# A nanobody against a Domibacillus DUF4352 protein

The surface this nanobody covers is a mixture of aromatic, aliphatic and acidic side chains, presented mostly by loops and short helices. It belongs to a DUF4352 domain-containing protein from Domibacillus. All structures and changes in binding described here come from computation, not experiment.

Target sequence: MKRLSLMIALLLAAGCSNNASLETINKEPAAAAKTETAVETTEAAAVLYVPNPQVTDDQTLVKENETVSDGKGELTLLRYQSADEQVQVGPVQMTLNEAKVMHFTPDYSMIDFFHMYTHDEQFDFVKVNVTFKNTSDEPVKFNPVAHLKTSTGEMKTWEDDFYLEELAGTLEPGERKSGSMGFIVEKGETIEWIGLLTSDAVNGKNEIIEQGKNVRLDF

Starting nanobody: QVQLVETGGGLVQPGGSLRLSCAASGFNFRNYRMGWARQVPGKGLEWVSYIRPNGRTSYQDSVKGRFTISRDNAKSTVYLQMNSLKPEDTAVYYCATQEYSGGVPTDDVSWGQGTQVTVSS

The predicted pose of the binder on its target:
Amino acid sequence: MKRLSLMIALLLAAGCSNNASLETINKEPAAAAKTETAVETTEAAAVLYVPNPQVTDDQTLVKENETVSDGKGELTLLRYQSADEQVQVGPVQMTLNEAKVMHFTPDYSMIDFFHMYTHDEQFDFVKVNVTFKNTSDEPVKFNPVAHLKTSTGEMKTWEDDFYLEELAGTLEPGERKSGSMGFIVEKGETIEWIGLLTSDAVNGKNEIIEQGKNVRLDF
Amino acid sequence: QVQLVETGGGLVQPGGSLRLSCAASGFNFRNYRMGWARQVPGKGLEWVSYIRPNGRTSYQDSVKGRFTISRDNAKSTVYLQMNSLKPEDTAVYYCATQEYSGGVPTDDVSWGQGTQVTVSS
């Protein structure tokens, strides 16, 4: 009964005259949402820098074949490309800041987390880092990476991301977000390029403002 | 397809505790916000709590400090621990998740059939 939730919500609203809406189920209270947004927009400035809870911090990892470690595991950089690839999707301005291909050996404590994504105890993945902003005075819904493809023929969706930084969602007017997504890839073949497809930019009435755009990055 | 199944409701005295569970299937659970909403008799549907993929939580003011939402991604299960229950907490409790289309969250919500919680002497 998947579509029953929408139909039930509509029927309840029409028949019950109550003031609740299903929109409140998935929204934070305004005060909490504002606080959360402010924290995320200052991440790089960072009184409140919060490391990713699943993946080793790679901020200093910019030279191929170098390794960094922390309590979550060990990363080795396989491919790196600094970028400033900008794309505009309706009112959303997005920059692809960099992409990496890395080898990850998760710490023993993290193996159960990653078994949801792979049977391997260590694996390669593509990481992308993006910044995006709603340049309009109206809310917009956006996902910076709805799909990712590799030169080796792999296709990923936003549901394959294991960074879990919750970049997709509503951008309030003027809101900026930055963060990373990561996608496990097959070992063996060298990745020569990746392609990102953004989501559509969608307004508060669920109308498409502009279709998503492709962003390509060559290593 | 999305399935959400709530369990753990029942009759409890004021001041008592209950733990609700929601087993989820048909989607990549760990990438989704999960939440609880309730239908209070004579009132509309209201949100109670939700938990983000990264583990951060939010609560309605009336339940802060009494209710705790959590998730177990390995089991695709979300929980609501309800302590210090009051008669005003009597409601049907629904597990919920936001639907996505083309990678963008929609206004649609998937939710289960609900579990009754009754707080009464």

Numbering runs sequentially along each chain, with no antibody scheme. Every mutation is in the binder, and each mutant is compared with the parent, the best design so far.

## The CDR loops and the patch around target Trp158

Q: Binder Pro53 in CDR2 rests against target Leu164 and Glu166, and the backbone of Gly103 in CDR3 hydrogen-bonds to target Asn143. Would P53L/G103L be worth keeping?

A: No, predicted binding declines. The mutant has no reliable placement on the target. Proline and glycine both shape loops, so either leucine could disturb the backbone.

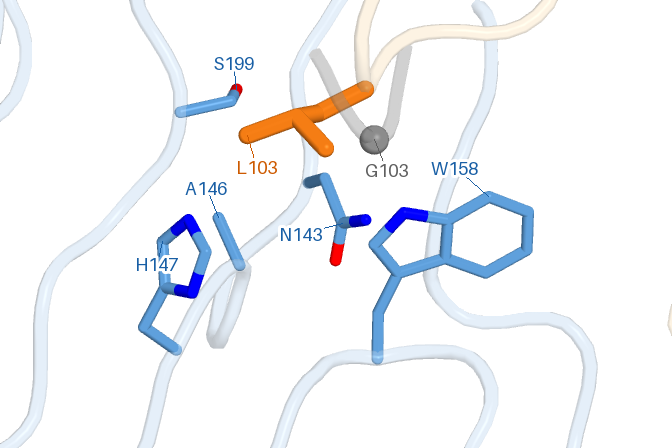
G103L near target Asn143, Trp158 and Ser199, with the old side chain gray, the new one orange and target residues blue. The close-ups each come from a single predicted structure, whose polar contacts are dashed; some don't hold up in repeat predictions, and the text doesn't count them.

Q: Binder Tyr50 in CDR2 grazes target Ile25, while Asp107 in CDR3 forms a salt bridge with target Lys141 and a hydrogen bond to Asn206. Does Y50H/D107L make a better or a worse binder?

A: A worse one, by prediction, and its pose is uncertain. Leucine cannot make the aspartate's polar bonds, which may matter, though His50 could share the blame.

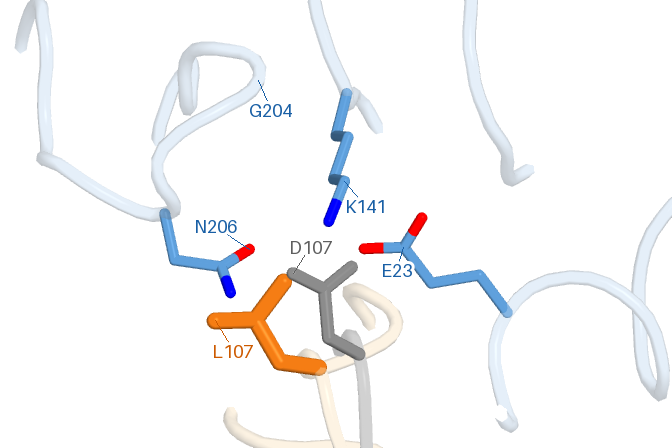
D107L, laid onto the parent's pose, near target Lys141 and Asn206.

Q: Binder Tyr32 in CDR1 lies against target Trp158 and Glu159, hydrogen-bonding to the latter. In CDR3, Val104 meets target Lys141, Ser199 and Val202, and Val109 brushes Ser5 and Leu6. What happens to binding with Y32M/V104I/V109L?

A: It probably improves, and this mutant becomes the parent. Met32 has no lasting contact, Ile104 sits against target Lys141 and Ser199, and Leu109 reaches Leu22. As the binder shifts, its Arg30 bonds to the target's Glu159 backbone and its Asn31 meets Trp158, while some other CDR1 contacts lapse. Larger aliphatic groups may fill space better, but no single mutation can be credited.

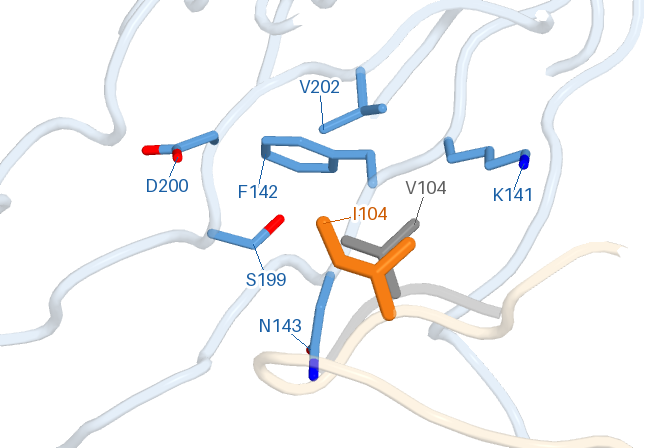
V104I near target Lys141, Ser199 and Val202.

Q: In CDR3, binder Gln98 touches target Asn26, and Gly103 still bonds to target Asn143 through its backbone. True or false: with Q98R/G103N, the binder no longer binds as well as the parent.

A: False; it is predicted to bind better, and both mutations carry forward. Arg98 finds no consistent partner. Asn103 keeps the backbone bond and adds a side chain against target Trp158. The pose moves, bringing binder Leu45 to target Ile25 and binder Asp107 to Thr170. Asparagine tolerates many of glycine's backbone conformations, so it may add contact while preserving the turn, although Arg98 could also contribute.

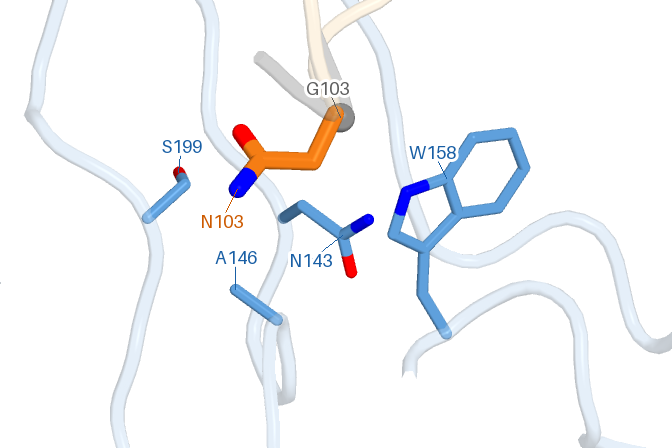
G103N near target Asn143, Ala146, Trp158 and Ser199.

## The later part of CDR3 and the flanking loops

Q: Binder Asp107 now hydrogen-bonds to target Thr170, and Leu109 skims target Asn18. Would D107I/L109F make the binder better?

A: Probably not; it looks far worse. In an altered pose, Ile107 only grazes target Thr170, and Phe109 makes glancing contact with Arg3 and Leu22. The mutant seems to give up a hydrogen bond for little packing in return.

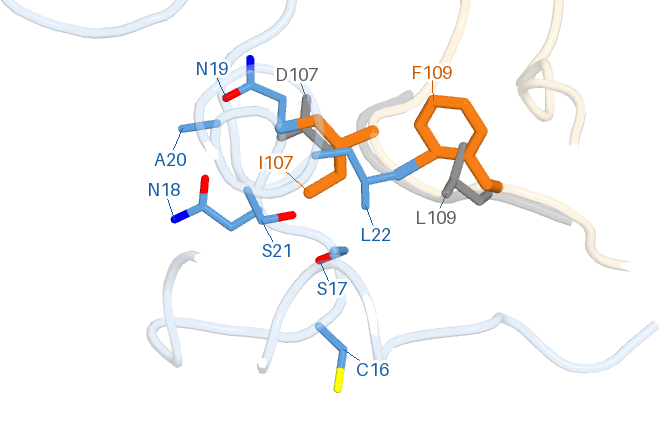
D107I/L109F, with target residues Cys16 through Leu22.

Q: Binder Asn31 in CDR1 lies against target Trp158 and Glu159, and Pro105 in CDR3 against target Ala168. Is N31K/P105D a good idea or a bad one?

A: A bad idea; predicted binding drops sharply, and no trustworthy pose emerges. Lysine might seem suited to an acidic neighbor, but it may be too long here. Aspartate, meanwhile, brings charge to a nonpolar contact.

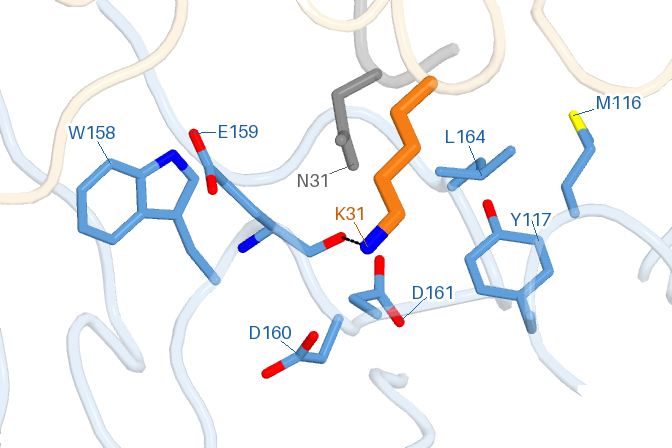
N31K near target Trp158, Glu159, Asp160 and Asp161.

Q: Binder Arg56 in CDR2 leans on the target's Pro53. In CDR3, Asp108 has no regular partner and Leu109 skims target Asn18. Would R56Y/D108E/L109W be worth keeping?

A: Not especially; predicted binding barely changes, and the parent stays. With the pose shifted, Tyr56 retains the proline contact and bonds to the target's Pro51 backbone, while binder Arg52 bonds to the Glu165 backbone. Glu108 and Trp109 merely brush the target around Leu4. These positions seem tolerant, and extra hydrogen bonds evidently do not guarantee a gain.

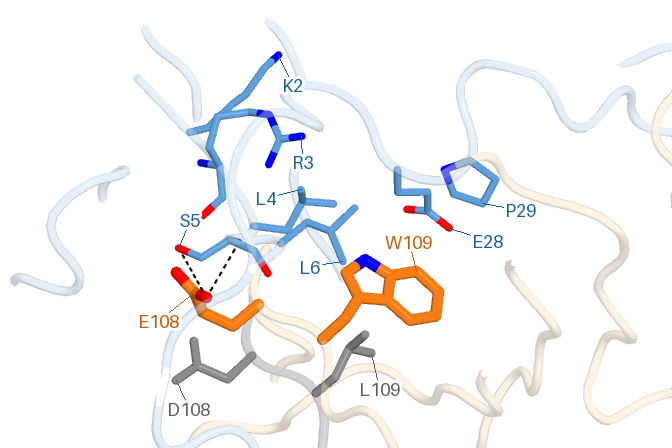
D108E/L109W near target Arg3, Leu4 and Ser5.

Q: Binder Gly102 in CDR3 just reaches target Trp158, and Asp107 bonds to target Thr170. Does G102I/D107S give a better or a worse binder?

A: A much worse binder, the prediction says. Ile102 only skims target Val202, and Ser107 holds no contact. The displaced binder also loses Arg30's bond to the target's Met116 backbone and Arg52's salt bridge with target Glu36. A branched residue may distort the turn, or serine may be a poor substitute for the carboxylate.

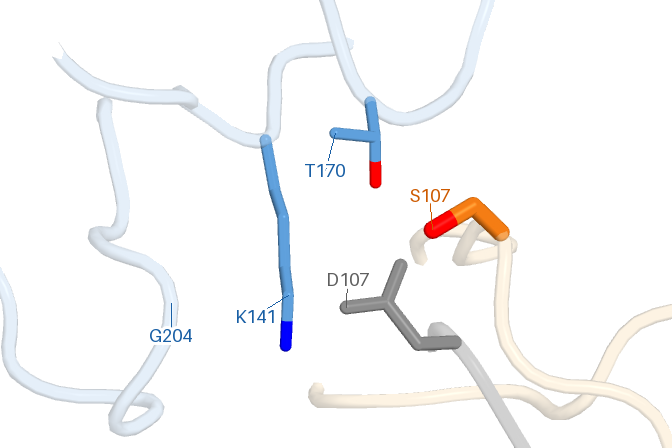
D107S near target Lys141, Thr170 and Gly204.

## Around target Glu166, Ala168 and Leu164

Q: Binder Arg33 in CDR1 forms a salt bridge with target Glu166. In CDR3, Pro105 touches target Ala168 and Thr106 grazes Lys141. What happens to binding with R33N/P105V/T106D?

A: It probably deteriorates badly, and the binder's position becomes uncertain. Short, neutral asparagine cannot replace the salt bridge. That is a plausible cause, though the CDR3 mutations are not ruled out.

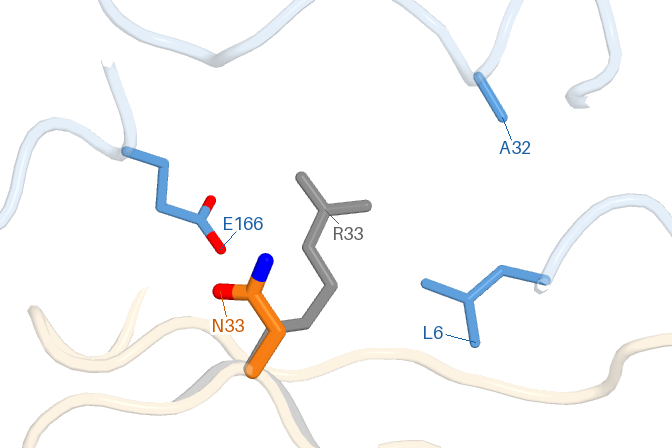
R33N, laid onto the parent's pose, with target Glu166, Leu6 and Ala32.

Q: Binder Gly102 lightly contacts target Trp158, and Pro105 sits on target Ala168. True or false: with G102R/P105F, the binder no longer binds as well as the parent.

A: True, it is predicted to bind far less well, with no dependable pose. Both replacements are bulky and may crowd the place where CDR3 approaches the tryptophan.

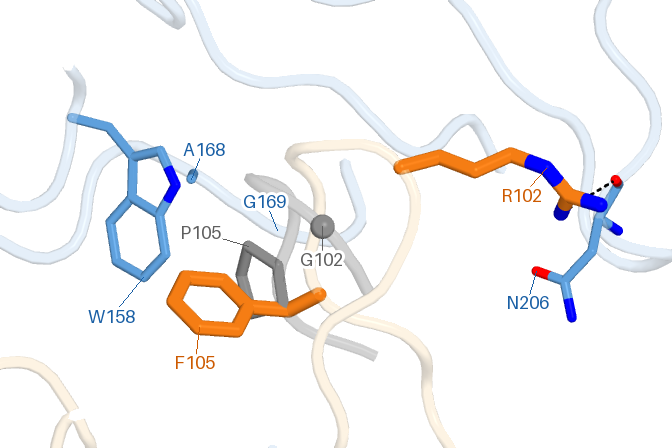
G102R/P105F near target Trp158, Ala168 and Gly169.

Q: In CDR2, binder Tyr50 now has no persistent contact. Asn54 touches the target's Pro53 and bonds through its backbone to target Gln54. Would Y50I/N54F make the binder better?

A: Probably not; it looks much worse. Ile50 meets target Thr24 and Ile25, and Phe54 meets target Pro53 and Leu164, but the bond to Gln54 is gone. The binder moves, and its Asn31 leaves target Trp158 for Leu164. The new hydrophobic contacts may come at the expense of a better overall fit.

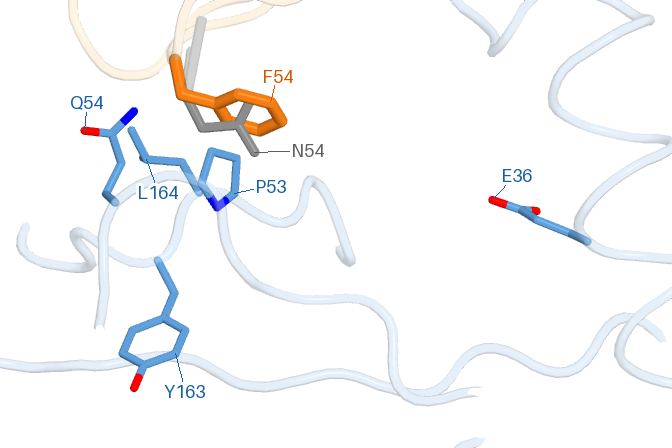
N54F near target Pro53, Gln54 and Leu164.

## CDR3 and the target's Trp158–Thr170 stretch

Q: Binder Arg56 rests on the target's Pro53, and binder Pro105 on target Ala168. Is R56I/P105I a good idea or a bad one?

A: A good idea; predicted affinity rises, making this the parent. Ile56 has no stable contact, whereas Ile105 spans target Trp158, Ala168 and Gly169. In the adjusted pose, binder Tyr100 hydrogen-bonds to target Glu159, and the backbone of binder Gly102 to Trp158. The contacts suggest that Ile105 fills a nonpolar hollow and helps seat the loop, though it is not tested alone.

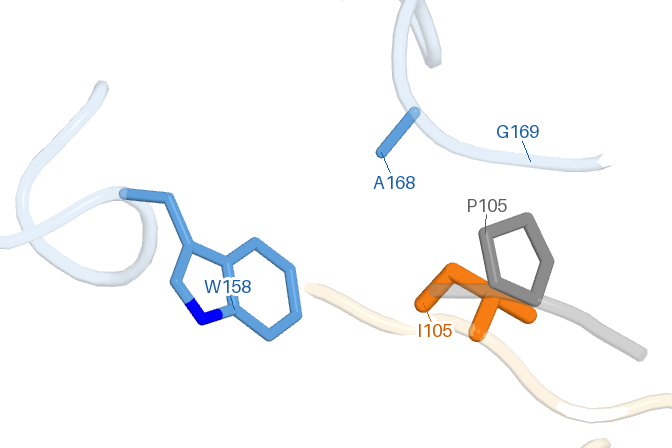
P105I near target Trp158, Ala168 and Gly169.

Q: Binder Asn103 bonds through its backbone to target Asn143 and touches Ala146, Trp158 and Ser199. Binder Ile105 covers target Trp158, Ala168 and Gly169. Would N103D/I105V be worth keeping?

A: Not especially; computed binding is about level, so the parent stands. Despite a shift in pose, Asp103 keeps the same partners, and Val105 gives up only target Gly169. Similar shape seems to suffice at both positions. Valine's acceptability here also suggests that P105V was not the main problem in R33N/P105V/T106D.

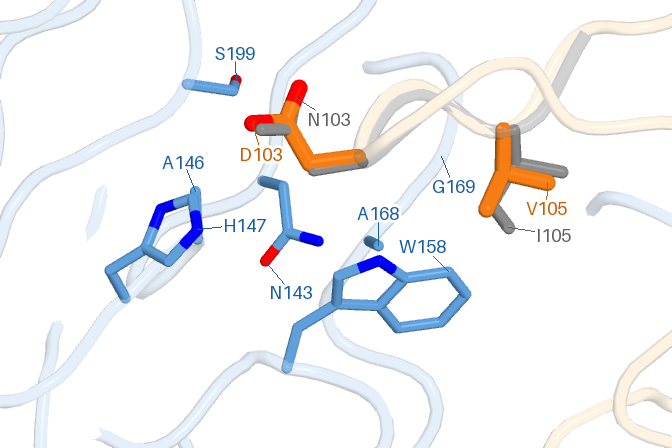
N103D/I105V near target Asn143, Trp158, Ala168 and Ser199.

Q: Binder Arg33 lies along target Glu166 in a salt bridge, and Asn103 contacts target Asn143, Ala146, Trp158 and Ser199. Does R33Y/N103D make a better or a worse binder?

A: A far worse one is predicted, without a credible pose. Because N103D is tolerated alongside I105V, suspicion falls on R33Y. Tyrosine, like asparagine before it, offers the glutamate no positive charge.

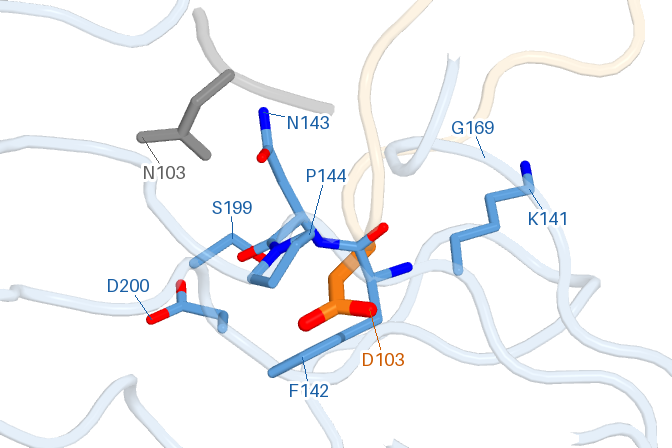
N103D, laid onto the parent's pose, near target Lys141, Asn143 and Ser199.

Q: Binder Ile105 covers target Trp158, Ala168 and Gly169, while Asp107 now only brushes target Lys141 and Thr170. What happens to binding with I105T/D107T?

A: It probably deteriorates greatly, and the pose is left unresolved. Threonine is shaped like the tolerated valine but puts a hydroxyl into a nonpolar site. Losing Asp107 may also matter, though its faint contacts would not explain why.

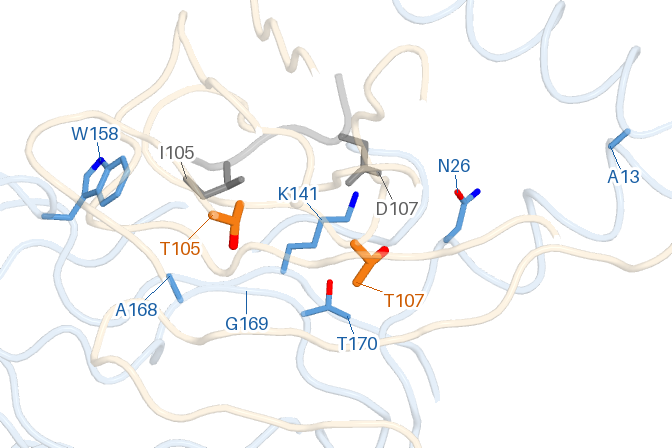
I105T/D107T with target Lys141, Trp158, Ala168 and Thr170.

## What this target wants

The best design carries Y32M/R56I/Q98R/G103N/V104I/P105I/V109L. It is predicted to bind far better than the starting nanobody, and its interface is modelled with confidence.

Final sequence: QVQLVETGGGLVQPGGSLRLSCAASGFNFRNMRMGWARQVPGKGLEWVSYIRPNGITSYQDSVKGRFTISRDNAKSTVYLQMNSLKPEDTAVYYCATREYSGNIITDDLSWGQGTQVTVSS

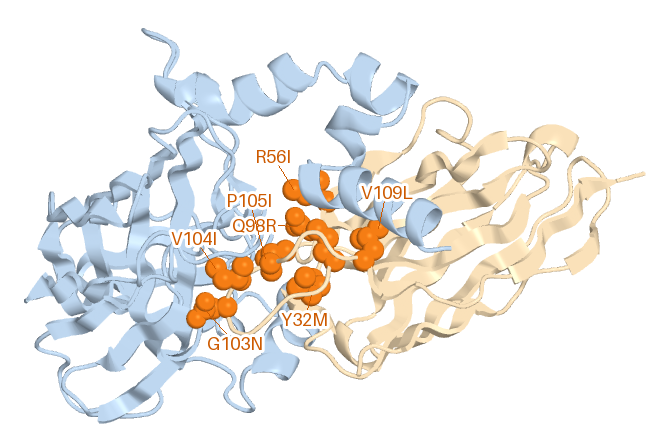
The final complex, with the target pale blue, the binder pale orange and side chains that differ from the start as orange spheres.

The predictions favor a CDR3 fitted closely around target Trp158. On the binder, that means Tyr100 bonding to target Glu159, glycine at 102, and a compact asparagine or aspartate at 103 whose backbone bonds to target Asn143. They favor isoleucine at 104, against target Lys141 and Val202, and isoleucine or valine at 105, against Trp158 and Ala168.

Outside CDR3, they favor keeping binder Arg33 and Arg52 paired with target Glu166, Asn31 beside target Trp158 and Glu159, Pro53 against target Leu164, and Asn54 at the target's Pro53 and Gln54. Binder positions 56, 108 and 109 appear more forgiving, and contacts with the target's N-terminal region vary from pose to pose.

The predictions argue against removing Arg33's charge, adding bulk at 102, and placing polar or aromatic groups at 105. Every mutant that replaces binder Asp107 or Tyr50 also fares worse. Since mutations always come in combination, these preferences remain inferences about individual positions.